# Fitting a two-helix minibinder to a DUF2383 domain

The surface this binder covers is mostly helical, a stretch of nonpolar and aromatic side chains bordered by lysines, an arginine and a short loop. It belongs to a DUF2383 domain-containing protein from Bacteroidota, and the sequence shown may be just one domain of that protein.

Target: MIKIKTLNTDISIHVLRKLLEINHNRIDVYKTAFNGTRYKDLKTFFTGCIKTSQKCNVELENEVQQLDGDILNNFSVTGKIFTFWMIINVALSNYGRKRILDYCKYGEEIVKKAYHKVLQKKNSKNITIKQIKIITKQQGLMESDHKNVSYLRDNSV

Starting binder, 63 residues: SSSSSSSSEEEEEEEEAEEELEEILATALKNAKKREKGELSEEEEEEMDKMMKKLPELISILL

Backbone model:
Amino acid sequence: MIKIKTLNTDISIHVLRKLLEINHNRIDVYKTAFNGTRYKDLKTFFTGCIKTSQKCNVELENEVQQLDGDILNNFSVTGKIFTFWMIINVALSNYGRKRILDYCKYGEEIVKKAYHKVLQKKNSKNITIKQIKIITKQQGLMESDHKNVSYLRDNSV
Amino acid sequence: SSSSSSSSEEEEEEEEAEEELEEILATALKNAKKREKGELSEEEEEEMDKMMKKLPELISILL
Repeated sequence: MIKIKTLNTDISIHVLRKLLEINHNRIDVYKTAFNGTRYKDLKTFFTGCIKTSQKCNVELENEVQQLDGDILNNFSVTGKIFTFWMIINVALSNYGRKRILDYCKYGEEIVKKAYHKVLQKKNSKNITIKQIKIITKQQGLMESDHKNVSYLRDNSV
Repeated sequence: SSSSSSSSEEEEEEEEAEEELEEILATALKNAKKREKGELSEEEEEEMDKMMKKLPELISILL
């Protein structure tokens, strides 16, 4: 048991924490976007994304805690993702609908790529079969949200 | 040795991506603040859009 909490466990915790931080940043950005937009369909989209990420983080937190991991995380790449979302937050107050949706689509592409990267064979060997199933389900939810923002963007006038 | 050279190329690609990412994030933040003040030219707005479009790929290299 103690040996299971060695290098393999630390790598698993690192992978899960990365997704946790990405979802946490996504929640924060879309809460700000919700408050800053008058468009009802954008408010609905933001609410759906917030609920998705909140649900995802409950699952990820449970897995980190089962590995006796701390849910707090400070990695270099997550700091750059946080800066990207901060740029979006600063910009959203003065942008028209089309540009807001473009920037949200770019943010959703980052989320999609993060899930894809974790599930790549070379990276997924360090997480459990249970965790792979959880993350694959979350990837499907993120792909649905990505399709929603693409639809809103492509049908914006 | 050839195998090591393949590993070195990955490290160089990540270093180049990180440098480009830092430049883009710094410039994009500066431009977002300029736009908030109404001071961004149309050329700078187009550059901002190009930078924001590149970010997912660059961040993906570092994920």

Every structure and binding effect here comes from computation, with nothing measured. Each variant is made from the best design so far, called the parent, and compared with it.

## 1. Can L29A + P56K be regarded as beneficial for engaging the target?

Prediction: No, it is strongly detrimental. In the parent, Leu29 on helix 1 touches target Ile87, while Pro56 on helix 2 rests against target Tyr106, Glu109 and Ile110. Shrinking one and making the other long and charged may undermine both helices. The variant finds no reliable binding pose, and the starting design stays the parent.

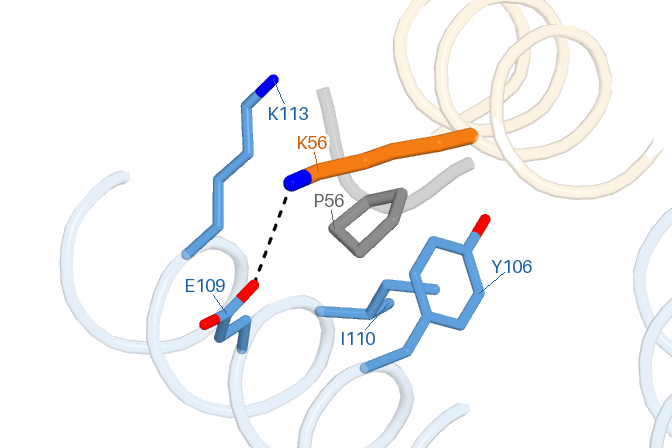
P56K beside target Tyr106, Glu109, Ile110 and Lys113, with the old side chain gray, the new one orange and target residues blue. These views use one predicted model apiece and draw its polar contacts as dashes; the discussion ignores those that don't recur across predictions.

## 2. Is binding better after M48F, or not?

Prediction: Not better; about the same. The binder's Met48, on helix 2, only grazes the target, whereas phenylalanine settles against target Ile87, Ala91 and Tyr103. Elsewhere, binder Pro56 trades target Glu109 for Phe84. The added packing brings no clear gain, so the mutation is left behind.

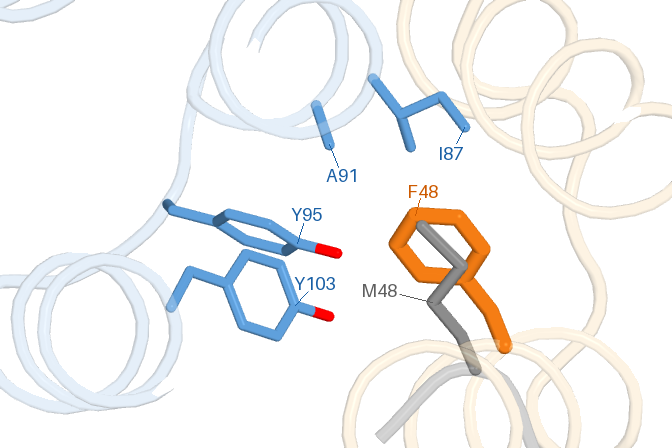
M48F with target Ile87, Ala91, Tyr95 and Tyr103.

## 3. Is this binder improved by A32S + S60D?

Prediction: It appears so. On helix 1, Ala32 touches target Val90, while its replacement serine hydrogen-bonds to target Asn94. On helix 2, Asp60 adds a salt bridge to target Lys113, which Ser60 only rests against.

The pose also shifts, bringing binder Ile24, Leu25 and Leu29 onto target Ile87, Met86 and Val90, respectively, and breaking binder Glu22's salt bridge to target Lys80. Either mutation could be responsible for the gain, and both enter the new parent.

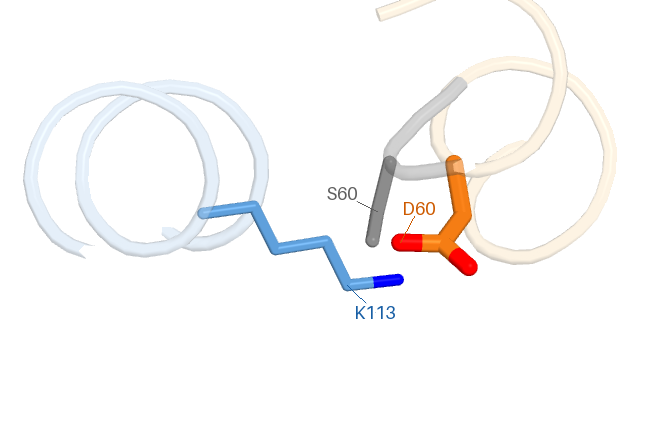
S60D with target Lys113.

## 4. Is D49E + M52N affinity-enhancing, affinity-reducing or neutral?

Prediction: Sharply affinity-reducing. On helix 2 of the parent, Asp49 pairs with target Arg99, and Met52 lies against target Ile87 and Tyr103. Glutamate keeps the charge but lengthens its reach, and asparagine puts a short, polar group on a greasy surface. No dependable pose emerges, and the pair is dropped.

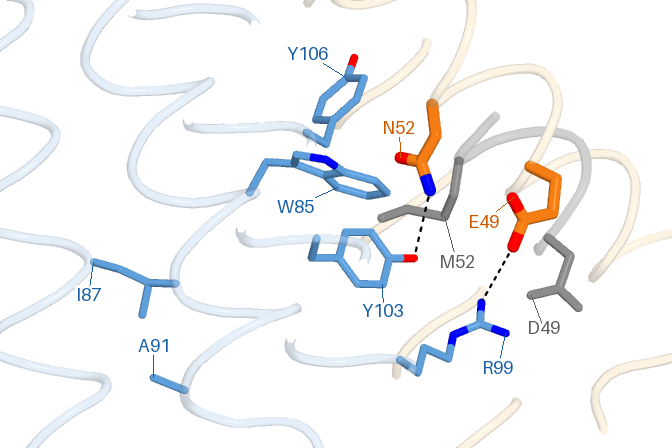
D49E + M52N with target Ile87, Arg99, Tyr103 and Tyr106.

## 5. How should L25M + L55R rank against the parent?

Prediction: Far below it. Binder Leu25 covers target Thr83, Met86 and Ile87, and binder Leu55 covers target Phe84 and Ile87. The variant has no convincing pose. Placing arginine's charge on that hydrophobic patch looks more disruptive than swapping leucine for methionine, though the two effects are not separated.

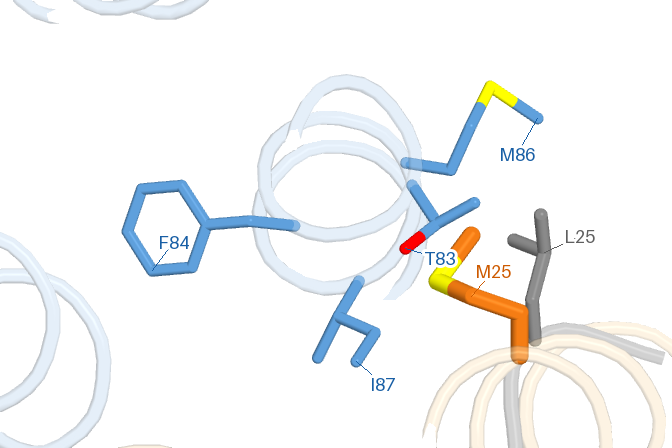
L25M with target Thr83, Phe84, Met86 and Ile87.

## 6. Would A28Y + R35H tighten or loosen the grip on the target?

Prediction: Loosen it. On helix 1, Tyr28 extends alanine's contact with target Val90 to Ile87 and Ala91. But His35 merely touches target Asn94, where arginine hydrogen-bonds to both Asn94 and Tyr95. Binder Glu45 also loses its hydrogen bond to that tyrosine. The extra bulk apparently fails to make up for the lost loop contacts, and the parent stays.

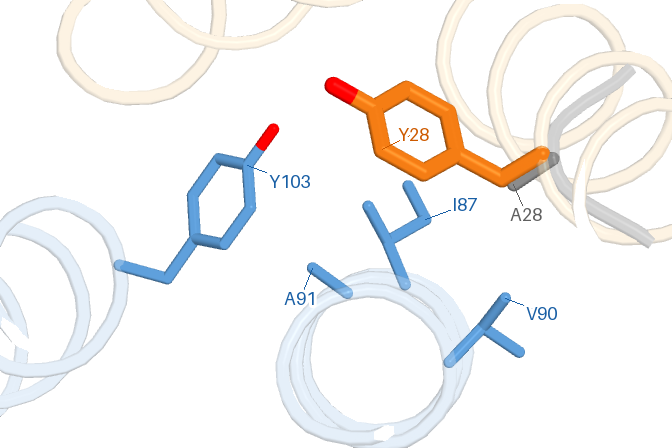
A28Y with target Ile87, Val90, Ala91 and Tyr103.

## 7. Can M52S + D60L be regarded as beneficial for engaging the target?

Prediction: No, it is highly detrimental. Serine is probably too small and polar to replace binder Met52 against target Ile87 and Tyr103, and leucine cannot form Asp60's salt bridge to target Lys113. The complex is too uncertain to show which loss matters more, and neither mutation is kept.

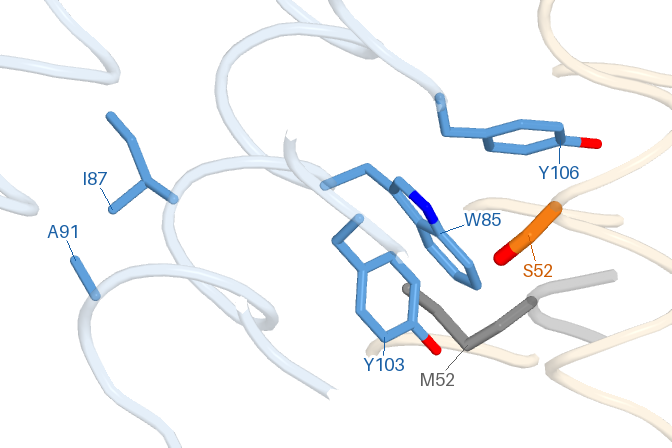
M52S with target Ile87, Ala91, Tyr103 and Tyr106.

## 8. Is binding better after R35V + L62V, or not?

Prediction: No, it's worse. Binder Val35 touches target Ala91 and Tyr95 but cannot supply arginine's hydrogen bonds to the loop. At the end of helix 2, Val62 meets target Val77, whereas leucine meets Lys80. The pose moves, costing binder Ile24 and Leu25 their contacts with target Ile87 and Met86. The parent stands.

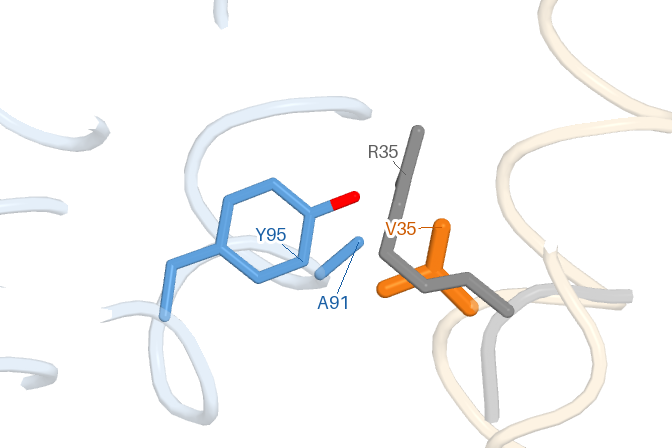
R35V with target Ala91 and Tyr95, the old binder laid onto the new pose.

## 9. Is this binder improved by R35K + P56A?

Prediction: It appears not; binding worsens greatly. Lysine preserves binder Arg35's charge but lacks the broad guanidinium group that can bond to target Asn94 and Tyr95. Alanine removes the proline ring lying against target Tyr106 and may alter the shape of helix 2. Modest as the swaps look, no trustworthy pose remains, and both are discarded.

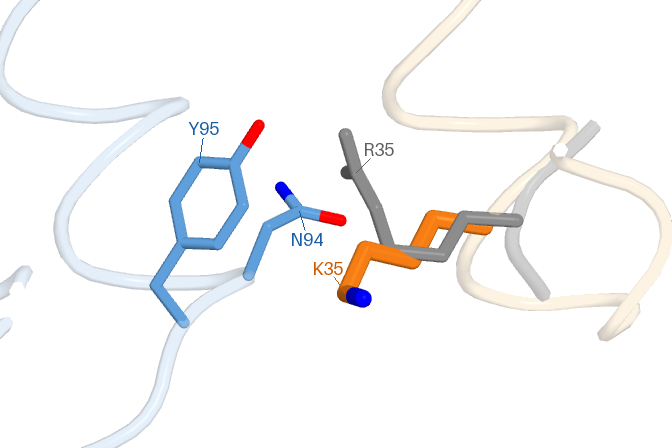
R35K with target Asn94 and Tyr95, the variant laid onto the parent's pose.

## 10. Is L29Q + S32A affinity-enhancing, affinity-reducing or neutral?

Prediction: Strongly affinity-reducing. Returning binder position 32 to alanine removes the hydrogen bond to target Asn94, and polar Gln29 touches target Ile87 where leucine covers Val90. The binder shifts, pulling its Ile24 off target Ile87 and its Leu25 off Met86 and Ile87. Binder Glu22 regains its salt bridge to target Lys80, apparently poor compensation, and the parent is retained.

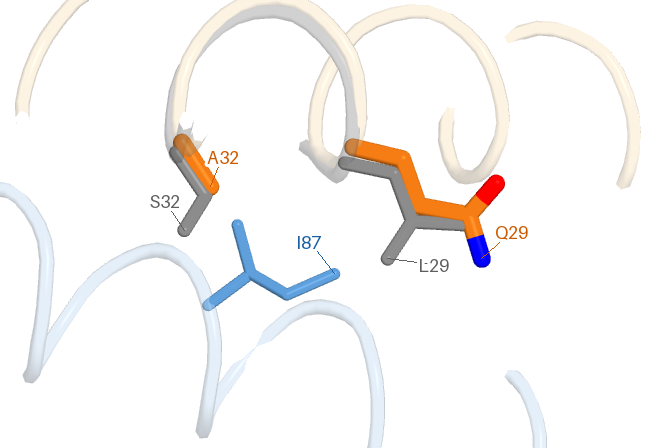
L29Q + S32A with target Ile87, the old binder laid onto the new pose.

## 11. How should A28Y + L55M rank against the parent?

Prediction: Below it. Binder Met55 keeps leucine's partners, target Phe84 and Ile87. Binder Tyr28 leaves target Val90 for Ile87 and Tyr103, hydrogen-bonding to the latter. Meanwhile, hydrogen bonds from binder Arg35 to target Asn94 and from binder Glu45 to target Tyr95 disappear. Both Tyr28 variants lose loop contacts, hinting that the ring crowds the interface, though it is never tested alone.

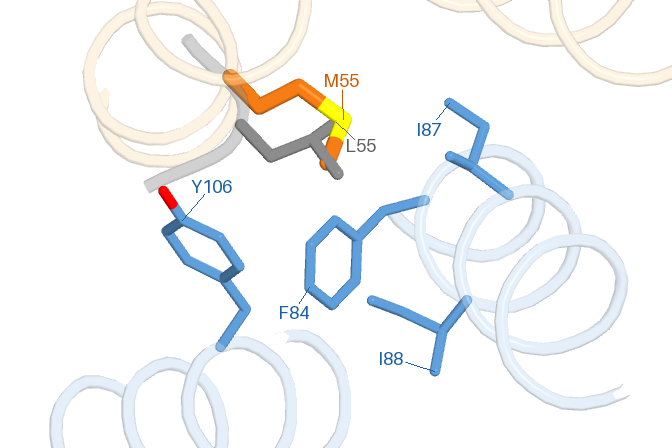
L55M with target Phe84, Ile87, Ile88 and Tyr106.

## 12. Would K30R + M48F tighten or loosen the grip on the target?

Prediction: Tighten it. Binder Phe48 nestles against target Tyr95 and Tyr103, where methionine only brushes Tyr95. Position 30, on helix 1, makes no lasting target contact as either lysine or arginine.

Aromatic packing is a tempting explanation, but M48F alone is neutral in variant 2. The shifted pose may suit it better, or Arg30 may help indirectly. Both mutations are carried forward.

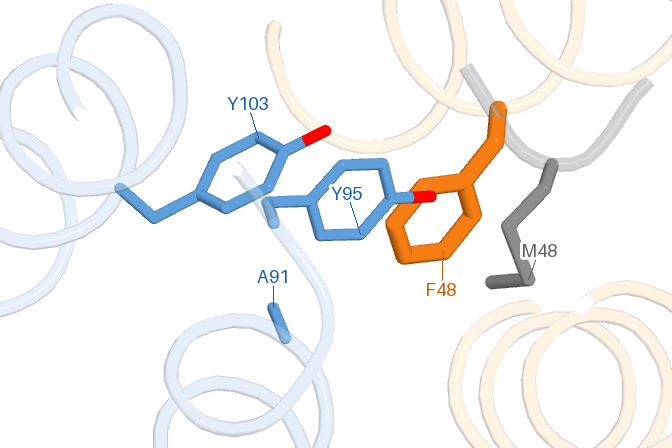
M48F with target Ala91, Tyr95 and Tyr103.

## 13. Can L21N be regarded as beneficial for engaging the target?

Prediction: No, it is severely detrimental. Leu21, on helix 1, sits against target Thr83, Phe84 and Ile87. Asparagine is similar in size but polar, and probably finds too few hydrogen-bond partners there. This mutation alone leaves the binder without a credible pose, so leucine stays.

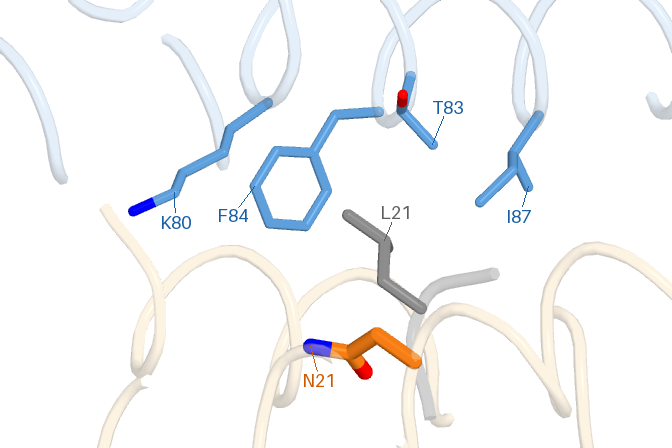
L21N with target Lys80, Thr83, Phe84 and Ile87, the variant laid onto the parent's pose.

## 14. Is binding better after L55G + L63M, or not?

Prediction: No, it's much worse. Glycine strips away binder Leu55's contact with target Phe84 and Ile87, and tends to destabilize helices. Methionine seems a gentler replacement for the terminal Leu63, which touches target Lys18, Ile81 and Ala114. With no reliable pose to apportion the damage, both are set aside.

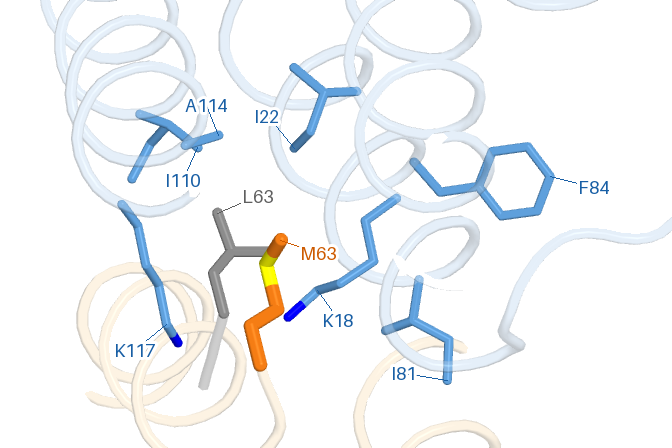
L63M with target Lys18, Ile81, Ala114 and Lys117.

## 15. Is this binder improved by I59A?

Prediction: It appears so. On helix 2, alanine keeps isoleucine's contacts with target Phe84 and Ile110 while giving up Glu109 and Lys113. Binder Phe48 and Met52 now reach target Ala91, and binder Pro56 reaches target Lys113. The smaller, helix-friendly residue may let the whole helix seat better. This variant becomes the parent.

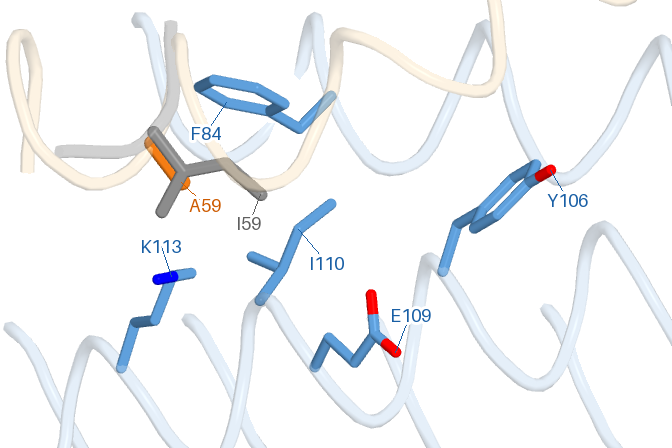
I59A with target Phe84, Glu109, Ile110 and Lys113.

## 16. Is D49E + L55E affinity-enhancing, affinity-reducing or neutral?

Prediction: Heavily affinity-reducing. Binder Asp49 bonds to target Arg99 and Tyr103, an arrangement that a longer side chain could upset. Glu55 would put a charge where leucine meets target Phe84 and Ile87, which is plausibly the greater cost. No dependable pose is found, and the parent is unchanged.

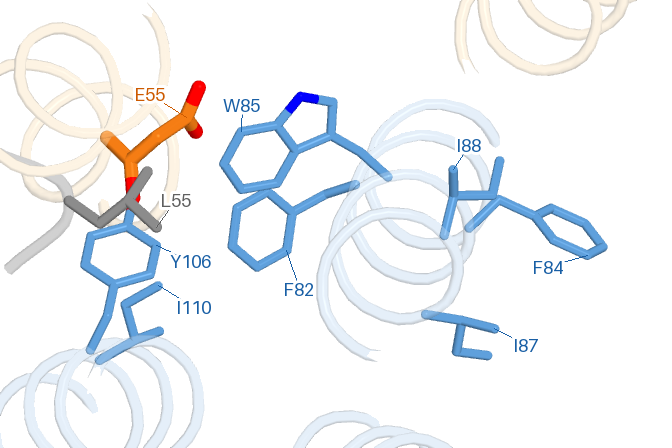
L55E with target Phe84, Ile87, Ile88 and Tyr106.

## 17. How should P56L rank against the parent?

Prediction: Far below it. Leucine keeps binder Pro56's contacts with target Tyr106 and Glu109, exchanging Lys113 for Ile110. But the pose shifts, and on the other helix, binder Glu18 loses its salt bridge to target Lys80. Proline's compact ring, or its effect on the backbone, may help position the whole binder, and it is retained.

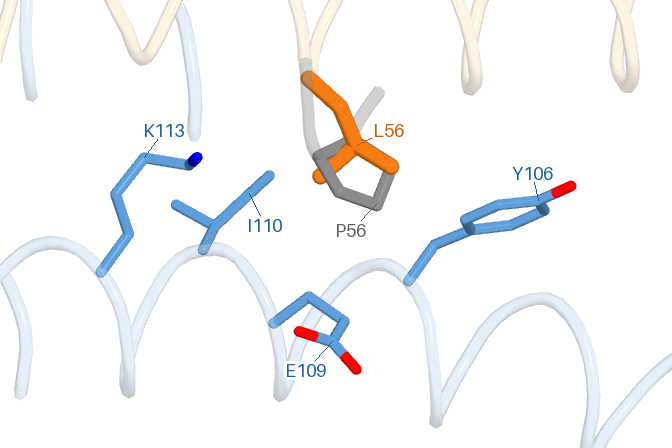
P56L with target Tyr106, Glu109, Ile110 and Lys113.

## 18. Would D60N tighten or loosen the grip on the target?

Prediction: Neither, likely. Binder Asn60 loses aspartate's packing and salt bridge with target Lys113 but keeps the backbone hydrogen bond to target Lys117. The salt bridge therefore seems dispensable in this parent, perhaps because water competes for both charges. With nothing gained, Asp60 stays.

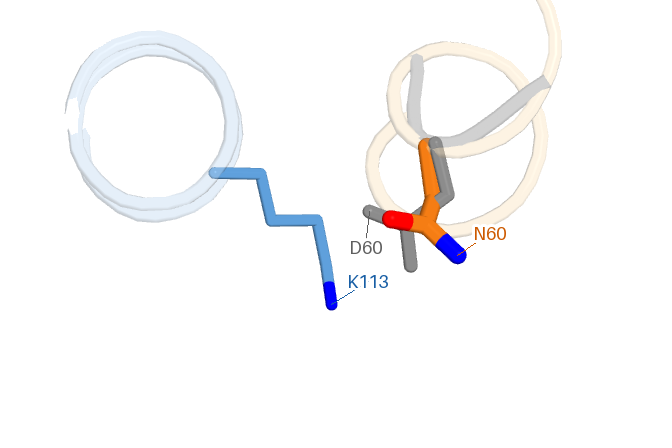
D60N with target Lys113.

## 19. Can A59L + L63W be regarded as beneficial for engaging the target?

Prediction: No, it is detrimental. Binder Leu59 adds target Lys113 to alanine's contacts. Binder Trp63 keeps target Ile81, leaves Phe84 and spreads across Lys18, Ile22, Ala114 and Lys117. Farther away, binder Ser32 loses its hydrogen bond to target Asn94, and binder Phe48 leaves target Tyr95. Bulk at one end may lever the other end away, and neither mutation is kept.

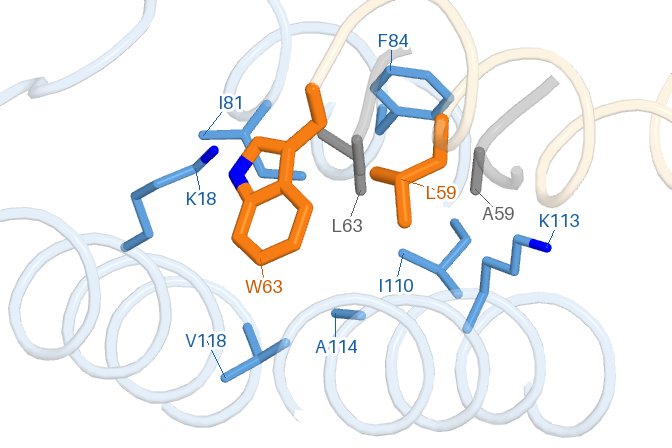
A59L + L63W with target Lys18, Ile81, Phe84, Ile110, Lys113 and Ala114.

## The final design

The best design is variant 15, carrying K30R + A32S + M48F + I59A + S60D. It is predicted to bind far better than the starting design, with a confidently modelled interface.

Final binder: SSSSSSSSEEEEEEEEAEEELEEILATALRNSKKREKGELSEEEEEEFDKMMKKLPELADILL

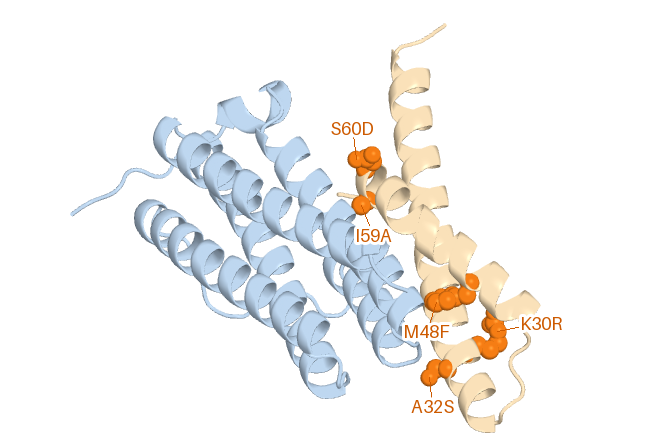
The whole final complex, with the target pale blue, the binder pale orange and side chains that differ from the start as orange spheres.

## What this target wants

The predictions favor a hydrophobic center, with binder Leu21, Leu25, Met52 and Leu55 covering the patch around target Phe84 and Ile87, and binder Leu29 on target Val90. Polar or charged replacements in this group accompany large predicted losses, although only L21N is tested alone.

At the target's Asn94 and Tyr95 loop, they favor hydrogen bonds from binder Ser32 and Arg35, with Phe48 between target Tyr95 and Tyr103. These preferences rest on paired mutations. Binder Glu45 and Asp49 complement target Arg99, and binder Glu18 pairs with target Lys80, while binder position 60 accepts aspartate or asparagine.

Elsewhere, the predictions favor compact side chains: proline at binder position 56 and alanine at 59, and more tentatively alanine at 28 and leucine at 63. They argue against putting charge on the hydrophobic patch, and against bulk that gains local contacts while disturbing those at the loop.